# Tuning a nanobody against parsley pathogenesis-related protein 2

The target is pathogenesis-related protein 2 from Petroselinum crispum.

Target sequence: MGAVTTDVEVASSVPAQTIYKGFLLDMDNIIPKVLPQAIKSIEIISGDGGAGTIKKVTLGEVSQFTVVKQRIDEIDAEALKYSYSIIEGDLLLGIIESITSKFTVVPTDGGCIVKNTTIYTPIGDAVIPEENVKEATEQSGMVFKAIEAYLLANPGAY

Starting nanobody, numbered sequentially along the chain: EVKLVESGGGLVQPGGSLRLSCAASGFTFFFRVMGWYRQTPGKQRDLVADIDGFGTTNYGDSVKGRFTISRDNTKNTVYLQMNSLKPEDTAVYYCAAWYELSRDEIYWGQGTQVTVSS

Predicted complex (target, then binder):
Amino acid sequence: MGAVTTDVEVASSVPAQTIYKGFLLDMDNIIPKVLPQAIKSIEIISGDGGAGTIKKVTLGEVSQFTVVKQRIDEIDAEALKYSYSIIEGDLLLGIIESITSKFTVVPTDGGCIVKNTTIYTPIGDAVIPEENVKEATEQSGMVFKAIEAYLLANPGAY
Amino acid sequence: EVKLVESGGGLVQPGGSLRLSCAASGFTFFFRVMGWYRQTPGKQRDLVADIDGFGTTNYGDSVKGRFTISRDNTKNTVYLQMNSLKPEDTAVYYCAAWYELSRDEIYWGQGTQVTVSS
């Protein structure tokens, strides 16, 4: 056993469809626009934007890492599910085989709940430092918070 | 290793001003909420103010309108400007840093004394 799993839930007053379309489906445009200091650019290098698509993610100046490759694993717009895996890059620390992020957006009366499960799969029996997992979790939360603020300030953008 | 170093405390008369500074190292500053707490003998530490990496602030009721928290992400430093100081503001002031999602993992500085007296 070596995999590390995190589960995070964040409530939002933004409608579920708006979060799903903006934060998940259009992440390549909205995230670098809103928070370039964390993620400078996201570029498709293989595929059509569906499952199996490979993207080059260039990280921003606040990150201790530089570039990763991300693969889209699943898009289920009916269930509001989206998942992807980081499969290459310095963020893997030479000891992580992959980092898989699974999102489900659940509609609520006042907006939605965004559920995220992230799975860190080590190479062999490597031990993934807990502080790196905590920092990545907080970085992901701050990206979501920035996107949420943008969507609230720009109703109708999605 | 997380390190928080406060400065700027001292003795000041009522109605005066002080500016506290806290230099931070050992973590990615942008991702941590930074804050100031204060403590008088025999009491728990009370939140004075906090500020996230985006500059969003929160203040305790007793200091709102008189104190201003700010941060400089290029210098890894958080500040507390304290105006219109009252004797009730006398306390040890602690710089604090934490993750928003794991708030119970607060890192603390060693504290700086602020004394407001005639």

All structures and binding changes here come from computational prediction, and none is measured.

## CDR3 and the aromatic residues of CDR1 and CDR2

Problem: What's the likely effect of p.Ser102Tyr in the binder's CDR3?

Solution: Likely a gain in binding. Ser102 makes a backbone hydrogen bond to target Glu138, whereas Tyr102 rests against target Lys134, and binder Leu101 stops packing on Glu138. A broad ring against lysine's long carbon chain may be worth more than the lost contacts. This mutant becomes the current lead.

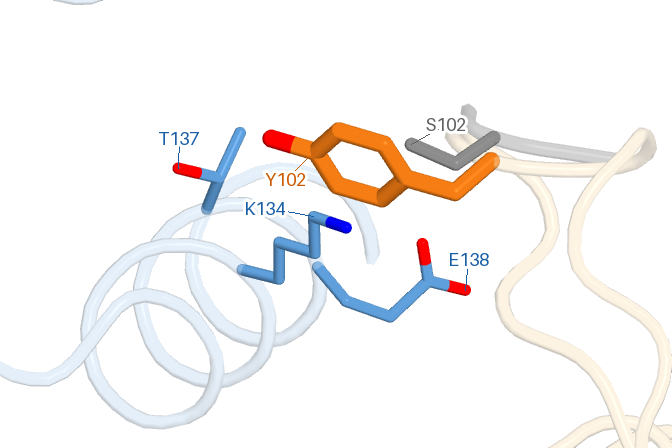
The p.Ser102Tyr substitution, with the old side chain in gray, the new one in orange, and target Lys134, Thr137 and Glu138 in blue. Here and below, any dashes link polar atoms that lie close in one sampled model; the text goes by what most predictions agree on, which may be fewer bonds.

Problem: Would p.Phe31Trp in CDR1 help or hurt the interaction?

Solution: It is predicted to hurt. Phe31 sits among target Val62, Glu135, Gln139 and Met142. Tryptophan leaves Glu135 and reaches Ala38 and Val143, but binder Phe30 loses Met142 and binder Tyr99 loses its hydrogen bond to target Glu131. The larger ring may unsettle its neighbors, and Phe31 stays.

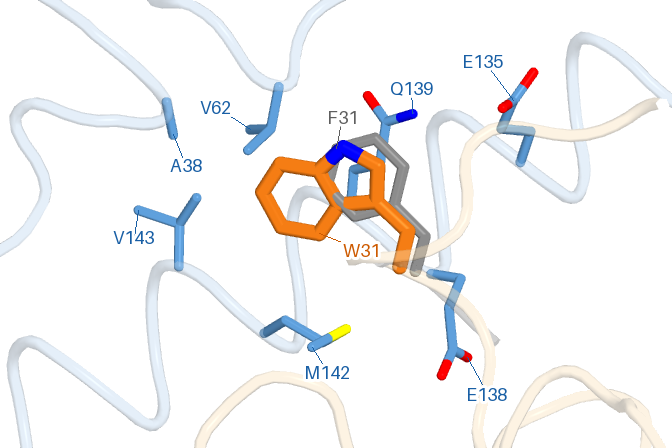
The p.Phe31Trp substitution beside target Ala38, Val62, Glu135, Gln139, Met142 and Val143.

Problem: Is it fair to say that p.Phe54Met in CDR2 outperforms the current lead?

Solution: No, predicted binding is on par. Phe54 touches target Leu35, Met142 and Ala146, and methionine keeps Leu35 and Met142. Meanwhile, binder Phe30 gains Leu35 and binder Phe31 loses Met142. This greasy patch apparently accepts a flexible chain in place of a ring, but the substitution is not kept.

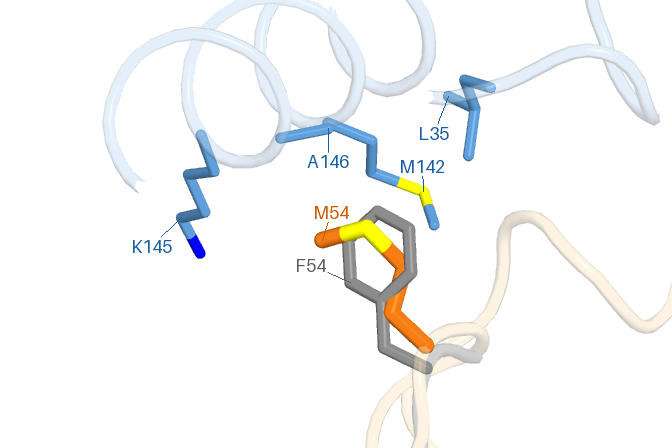
The p.Phe54Met substitution beside target Leu35, Met142, Lys145 and Ala146.

## CDR3 along the charged helix

Problem: Compared with the current lead, does p.Glu100Tyr improve binding?

Solution: No, predicted binding falls sharply. Tyrosine keeps the backbone hydrogen bond to target Glu138 and adds packing on Met142 and Lys145. Other contacts appear too, but in CDR1, Thr28 loses its hydrogen bond to target Glu135, Phe30 loses Met142 and Phe31 loses Val62. Bulk here may disturb how CDR1 sits, and Glu100 stays.

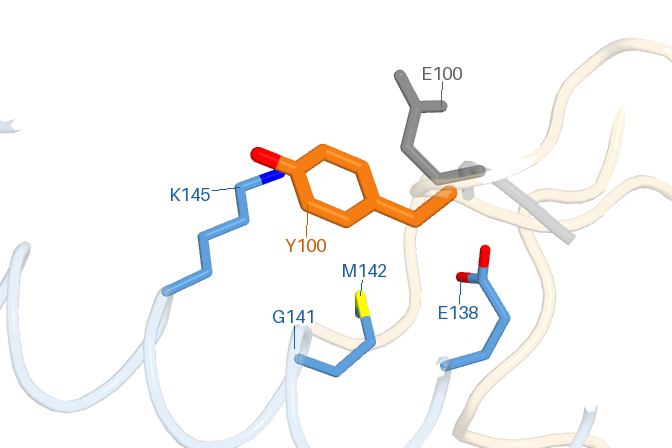
The p.Glu100Tyr substitution beside target Glu138, Gly141, Met142 and Lys145.

Problem: How does p.Tyr102Thr rate: helpful, harmful or neutral?

Solution: Harmful to predicted binding. Threonine still touches target Lys134, adds Thr137 and Glu138, and hydrogen bonds to Glu138. Among other shifts, however, binder Glu105 loses a salt bridge with Lys134 and binder Leu101 leaves Thr137. Both serine and threonine trail tyrosine, suggesting that the ring matters more than bonding to Glu138. Tyr102 stays.

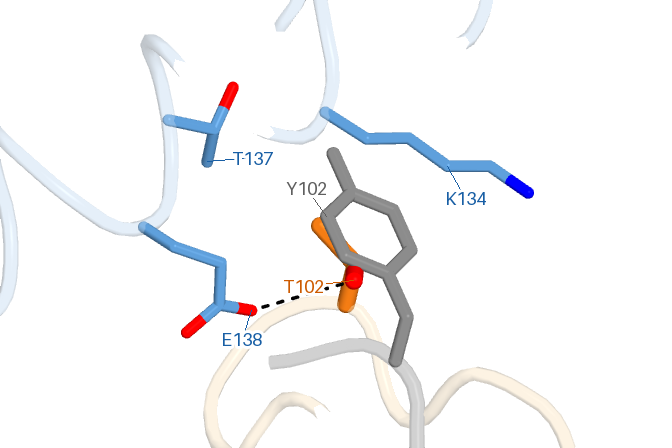
The p.Tyr102Thr substitution beside target Lys134, Thr137 and Glu138.

Problem: In which direction, if any, does p.Tyr99Arg move binding?

Solution: Upward, in the prediction. Tyr99 hydrogen bonds to target Glu131, while arginine forms salt bridges with both Glu131 and Glu135 and still lies along Lys134, Glu135 and Glu138. Binder Arg32 switches its salt bridge from Glu131 to Glu135, and binder Thr28 lets go of Glu135. A long, positive side chain seems well matched to this acidic stretch. Arg99 joins Tyr102 in the current lead.

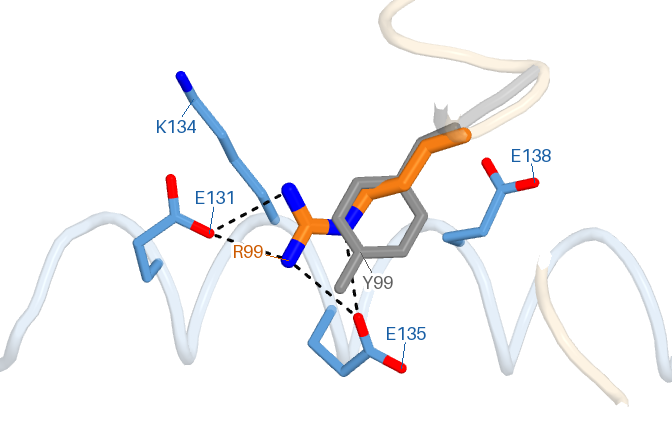
The p.Tyr99Arg substitution beside target Glu131, Lys134, Glu135 and Glu138.

Problem: What's the likely effect of p.Leu101Ser?

Solution: Likely a slight loss in binding. Serine retains the backbone hydrogen bond to target Glu138 and also bonds to it through its side chain, but gives up leucine's packing on Thr137. The polar contact may not quite repay the nonpolar one, and Leu101 stays.

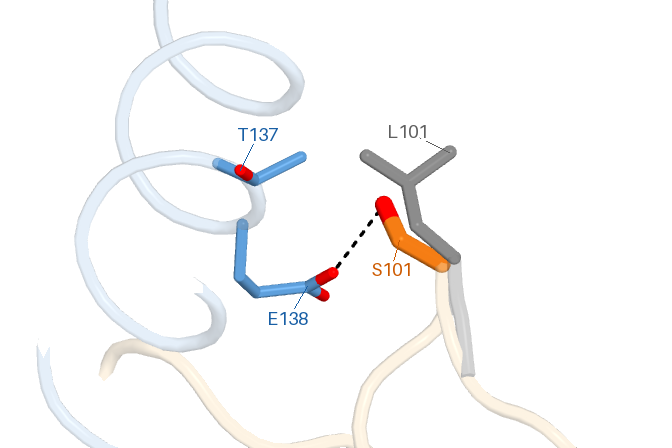
The p.Leu101Ser substitution beside target Thr137 and Glu138.

## The hydrophobic patch and its acidic neighbors

Problem: Would p.Gly53Phe in CDR2 help or hurt the interaction?

Solution: Neither, really, according to the prediction. Gly53 only grazes target Met142, while phenylalanine covers Met142 and Ala146. Next door, binder Phe54 loses Met142, and CDR1 rearranges its contacts. The new ring may largely take over surface that was already in use. Gly53 stays.

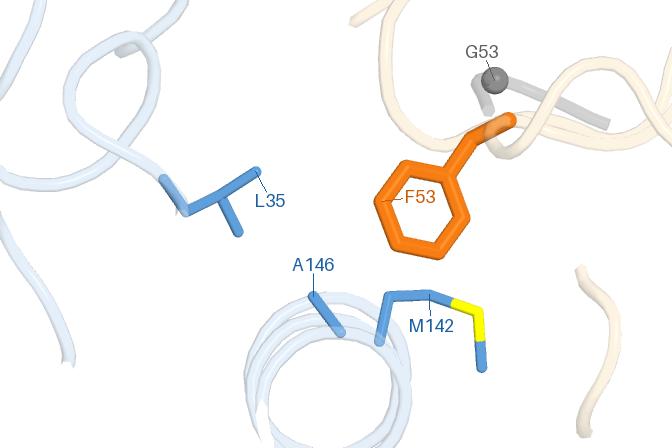
The p.Gly53Phe substitution beside target Leu35, Met142 and Ala146.

Problem: Is it fair to say that p.Arg99Ala in CDR3 outperforms the current lead?

Solution: No, it is predicted to bind far less well. Alanine has neither the charge nor the reach for arginine's salt bridges to target Glu131 and Glu135, which plausibly explains the drop. This mutant cannot be placed reliably on the target, so its contacts are unknown. Arg99 stays.

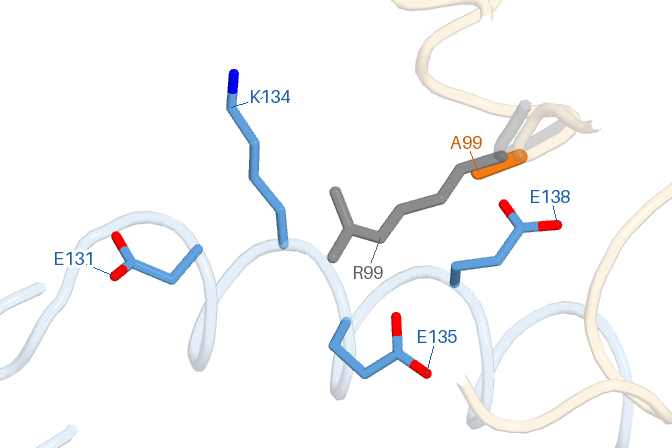
The site of p.Arg99Ala, with target Glu131, Lys134, Glu135 and Glu138.

Problem: Compared with the current lead, does p.Phe31Val in CDR1 improve binding?

Solution: No, computed binding declines steeply. Valine touches target Gln139 and Met142 but no longer reaches Val62. Binder Phe30 also shifts, gaining Met142 while leaving target Leu35 and Gln37, and new hydrogen bonds from binder Thr28 apparently fail to compensate. Valine is probably too short for this space, and Phe31 stays.

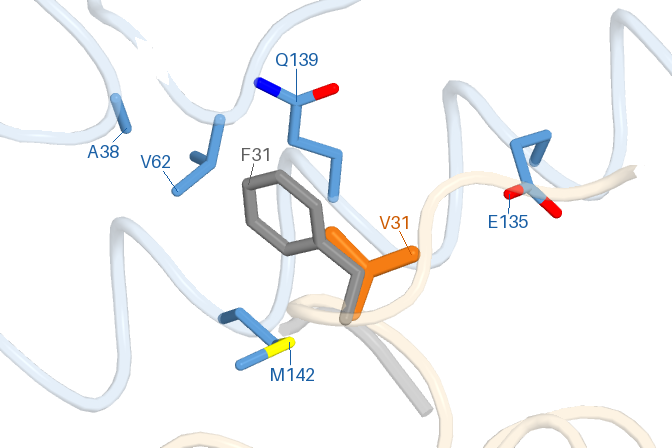
The p.Phe31Val substitution beside target Val62, Gln139 and Met142.

Problem: How does p.Phe54Leu in CDR2 rate: helpful, harmful or neutral?

Solution: Helpful to predicted binding. Leucine keeps the ring's contacts with target Met142 and Ala146 and adds Lys145, while binder Phe30 regains Met142. Since methionine makes no real difference here in an earlier lead, the benefit may come from leucine's compact, branched shape. Leu54 enters the current lead.

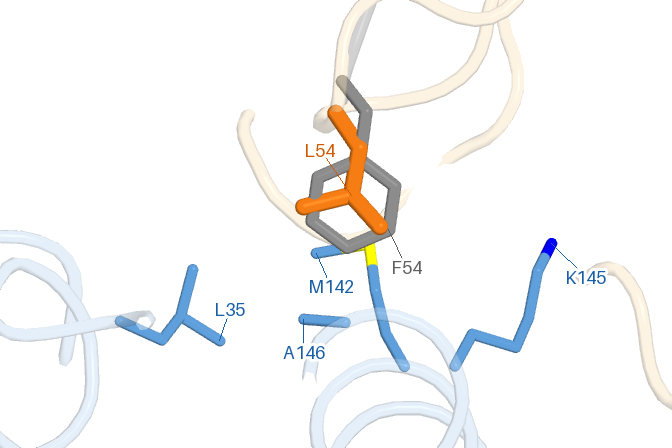
The p.Phe54Leu substitution beside target Leu35, Met142, Lys145 and Ala146.

Problem: In which direction, if any, does p.Phe31Tyr move binding?

Solution: Predicted binding stays about level. Tyrosine meets target Val62, Gln139 and Met142 just as phenylalanine does. Elsewhere, binder Tyr102 gains target Thr137 and binder Phe30 loses Met142. A ring of this size appears to be what counts, with the hydroxyl merely tolerated. The current lead keeps Phe31.

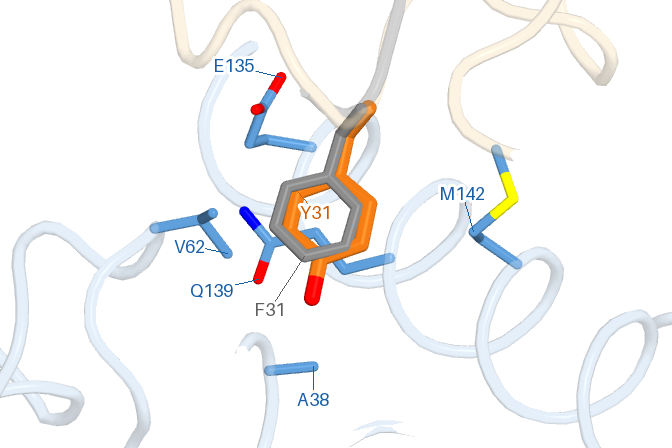
The p.Phe31Tyr substitution beside target Val62, Gln139 and Met142.

Problem: What's the likely effect of p.Arg32Asn in CDR1?

Solution: Likely a loss in binding. Arg32 forms a salt bridge with target Glu135, which the shorter, neutral asparagine hardly reaches. Binder Thr28 picks up a hydrogen bond to Glu135, but binder Arg99 stops packing against it. This glutamate seems to favor a positive partner in CDR1 as well, and Arg32 stays.

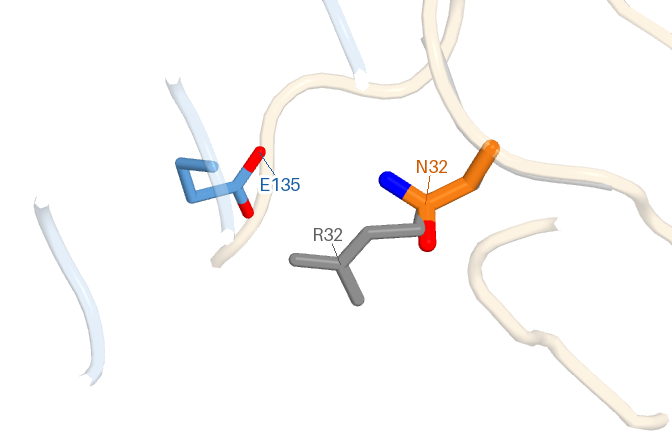
The p.Arg32Asn substitution beside target Glu135.

## The helix face and its edges

Problem: Would p.Leu101His in CDR3 help or hurt the interaction?

Solution: It is expected to hurt. Histidine keeps leucine's contacts with target Thr137 and Glu138, adds packing on Val8 and Glu138, and gains a side-chain hydrogen bond to Glu138. These contacts do not explain the loss. The cost may lie elsewhere, since binder Arg99 and Glu105 stop packing on target Glu135 and Lys134, respectively. Leu101 stays.

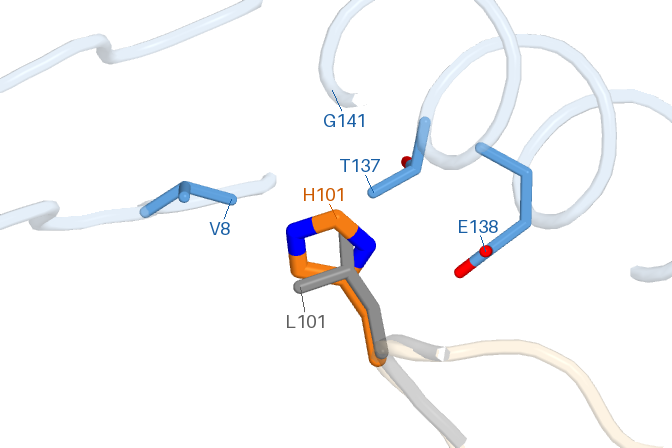
The p.Leu101His substitution beside target Val8, Thr137, Glu138 and Gly141.

Problem: Is it fair to say that the reversion p.Arg99Tyr outperforms the current lead?

Solution: No, its predicted binding is weaker. Tyrosine still lies along target Lys134, Glu135 and Glu138, but cannot make arginine's salt bridges to Glu131 and Glu135. The bridges from binder Arg32 to Glu135 and from binder Asp52 to target Lys145 also disappear. With the packing preserved, charge looks like arginine's main advantage. Arg99 stays.

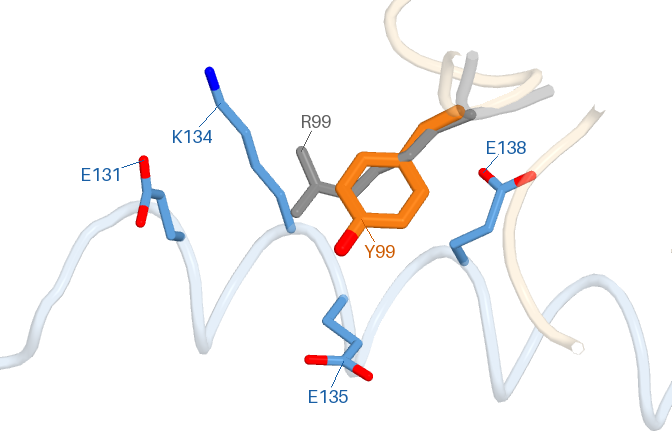
The p.Arg99Tyr substitution beside target Glu131, Lys134, Glu135 and Glu138.

Problem: Compared with the current lead, does p.Phe31Thr in CDR1 improve binding?

Solution: No, modelled binding declines. Threonine keeps target Gln139 and Met142 and gains packing and a hydrogen bond at Glu135, but, like valine, it loses Val62. This again suggests that a short side chain cannot span the gap between the target's helix and the Val62 loop. Phe31 stays.

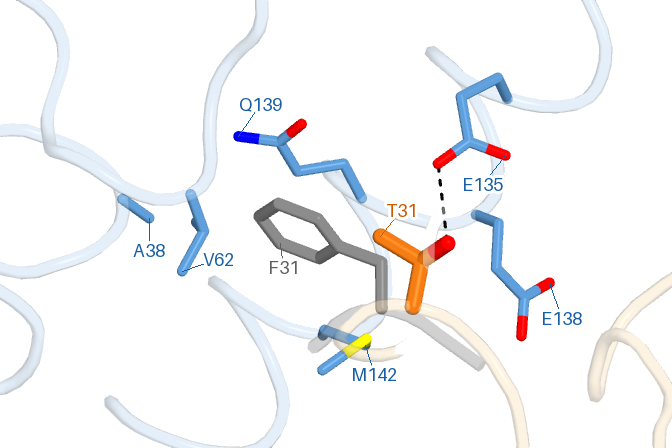
The p.Phe31Thr substitution beside target Val62, Glu135, Gln139 and Met142.

Problem: How does p.Glu100Arg in CDR3 rate: helpful, harmful or neutral?

Solution: Harmful, by the prediction. Arginine keeps the backbone hydrogen bond to target Glu138 and adds a salt bridge to it. It also brings a positive charge against target Lys145, which loses its salt bridge with binder Asp52. Repulsion may contribute, and so may crowding, as tyrosine here also presses on Lys145 and fares poorly. Glu100 stays.

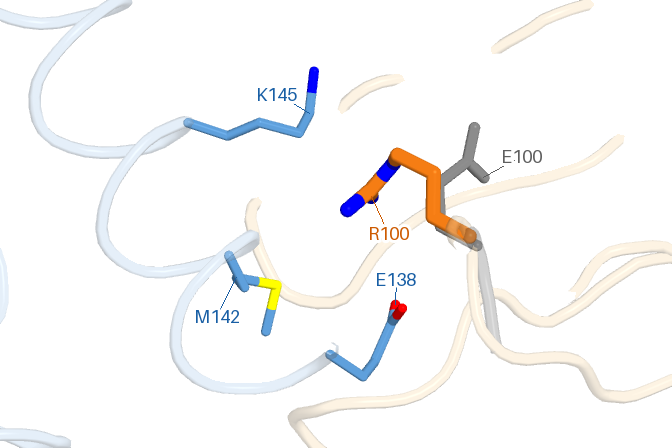
The p.Glu100Arg substitution beside target Glu138, Met142 and Lys145.

Problem: In which direction, if any, does p.Tyr107His in CDR3 move binding?

Solution: No real change is predicted. Tyr107 only brushes target Glu131, and histidine has no lasting contact with the target. Some packing by binder Phe30, Arg99 and Glu105 drops away without evident cost. The position is probably too peripheral to matter much, and Tyr107 stays.

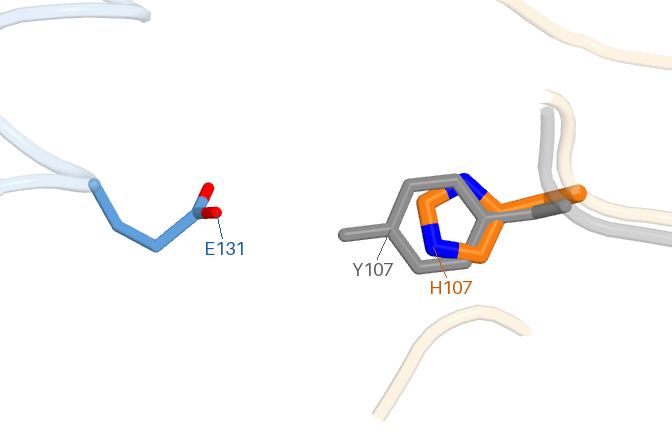
The p.Tyr107His substitution near target Glu131.

## The whole interface

The best design carries p.Phe54Leu, p.Tyr99Arg and p.Ser102Tyr. It is predicted to bind far better than the starting nanobody, and its interface is modelled with confidence.

Final sequence: EVKLVESGGGLVQPGGSLRLSCAASGFTFFFRVMGWYRQTPGKQRDLVADIDGLGTTNYGDSVKGRFTISRDNTKNTVYLQMNSLKPEDTAVYYCAAWRELYRDEIYWGQGTQVTVSS

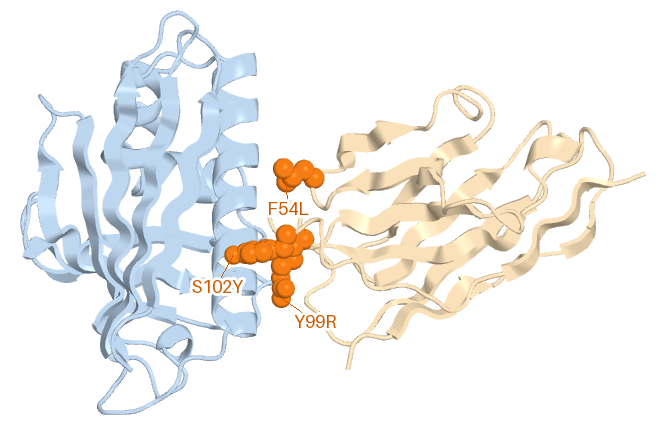
The final complex, with the target in pale blue, the binder in pale orange and the side chains that differ from the start as orange spheres.

Along the target's helix, the predictions favor matching charges. Binder Arg99 pairs with target Glu131 and Glu135, binder Arg32 also engages Glu135, and the neutral replacements tried at either position weaken predicted binding. The target's Lys145 and Lys134 pair with binder Asp52 and Glu105, although no mutant tests those acidic residues directly.

Around target Met142, the predictions favor hydrophobic side chains of a particular size. Binder position 31 does best with phenylalanine or tyrosine, reaching target Val62 alongside binder Phe30, and position 54 does best with leucine. In CDR3, the preferred arrangement puts Leu101 on target Thr137 and Tyr102 on target Lys134, while the backbone at positions 100 and 101 holds target Glu138.

The predictions argue against short side chains or tryptophan at binder position 31, tyrosine or arginine at 100, polar replacements at 101, and small hydroxyl-bearing residues at 102. Several of these add contacts of their own while contacts elsewhere are lost, so the side chains favored against this target are those that suit their own patch and leave the main salt bridges and hydrophobic packing in place.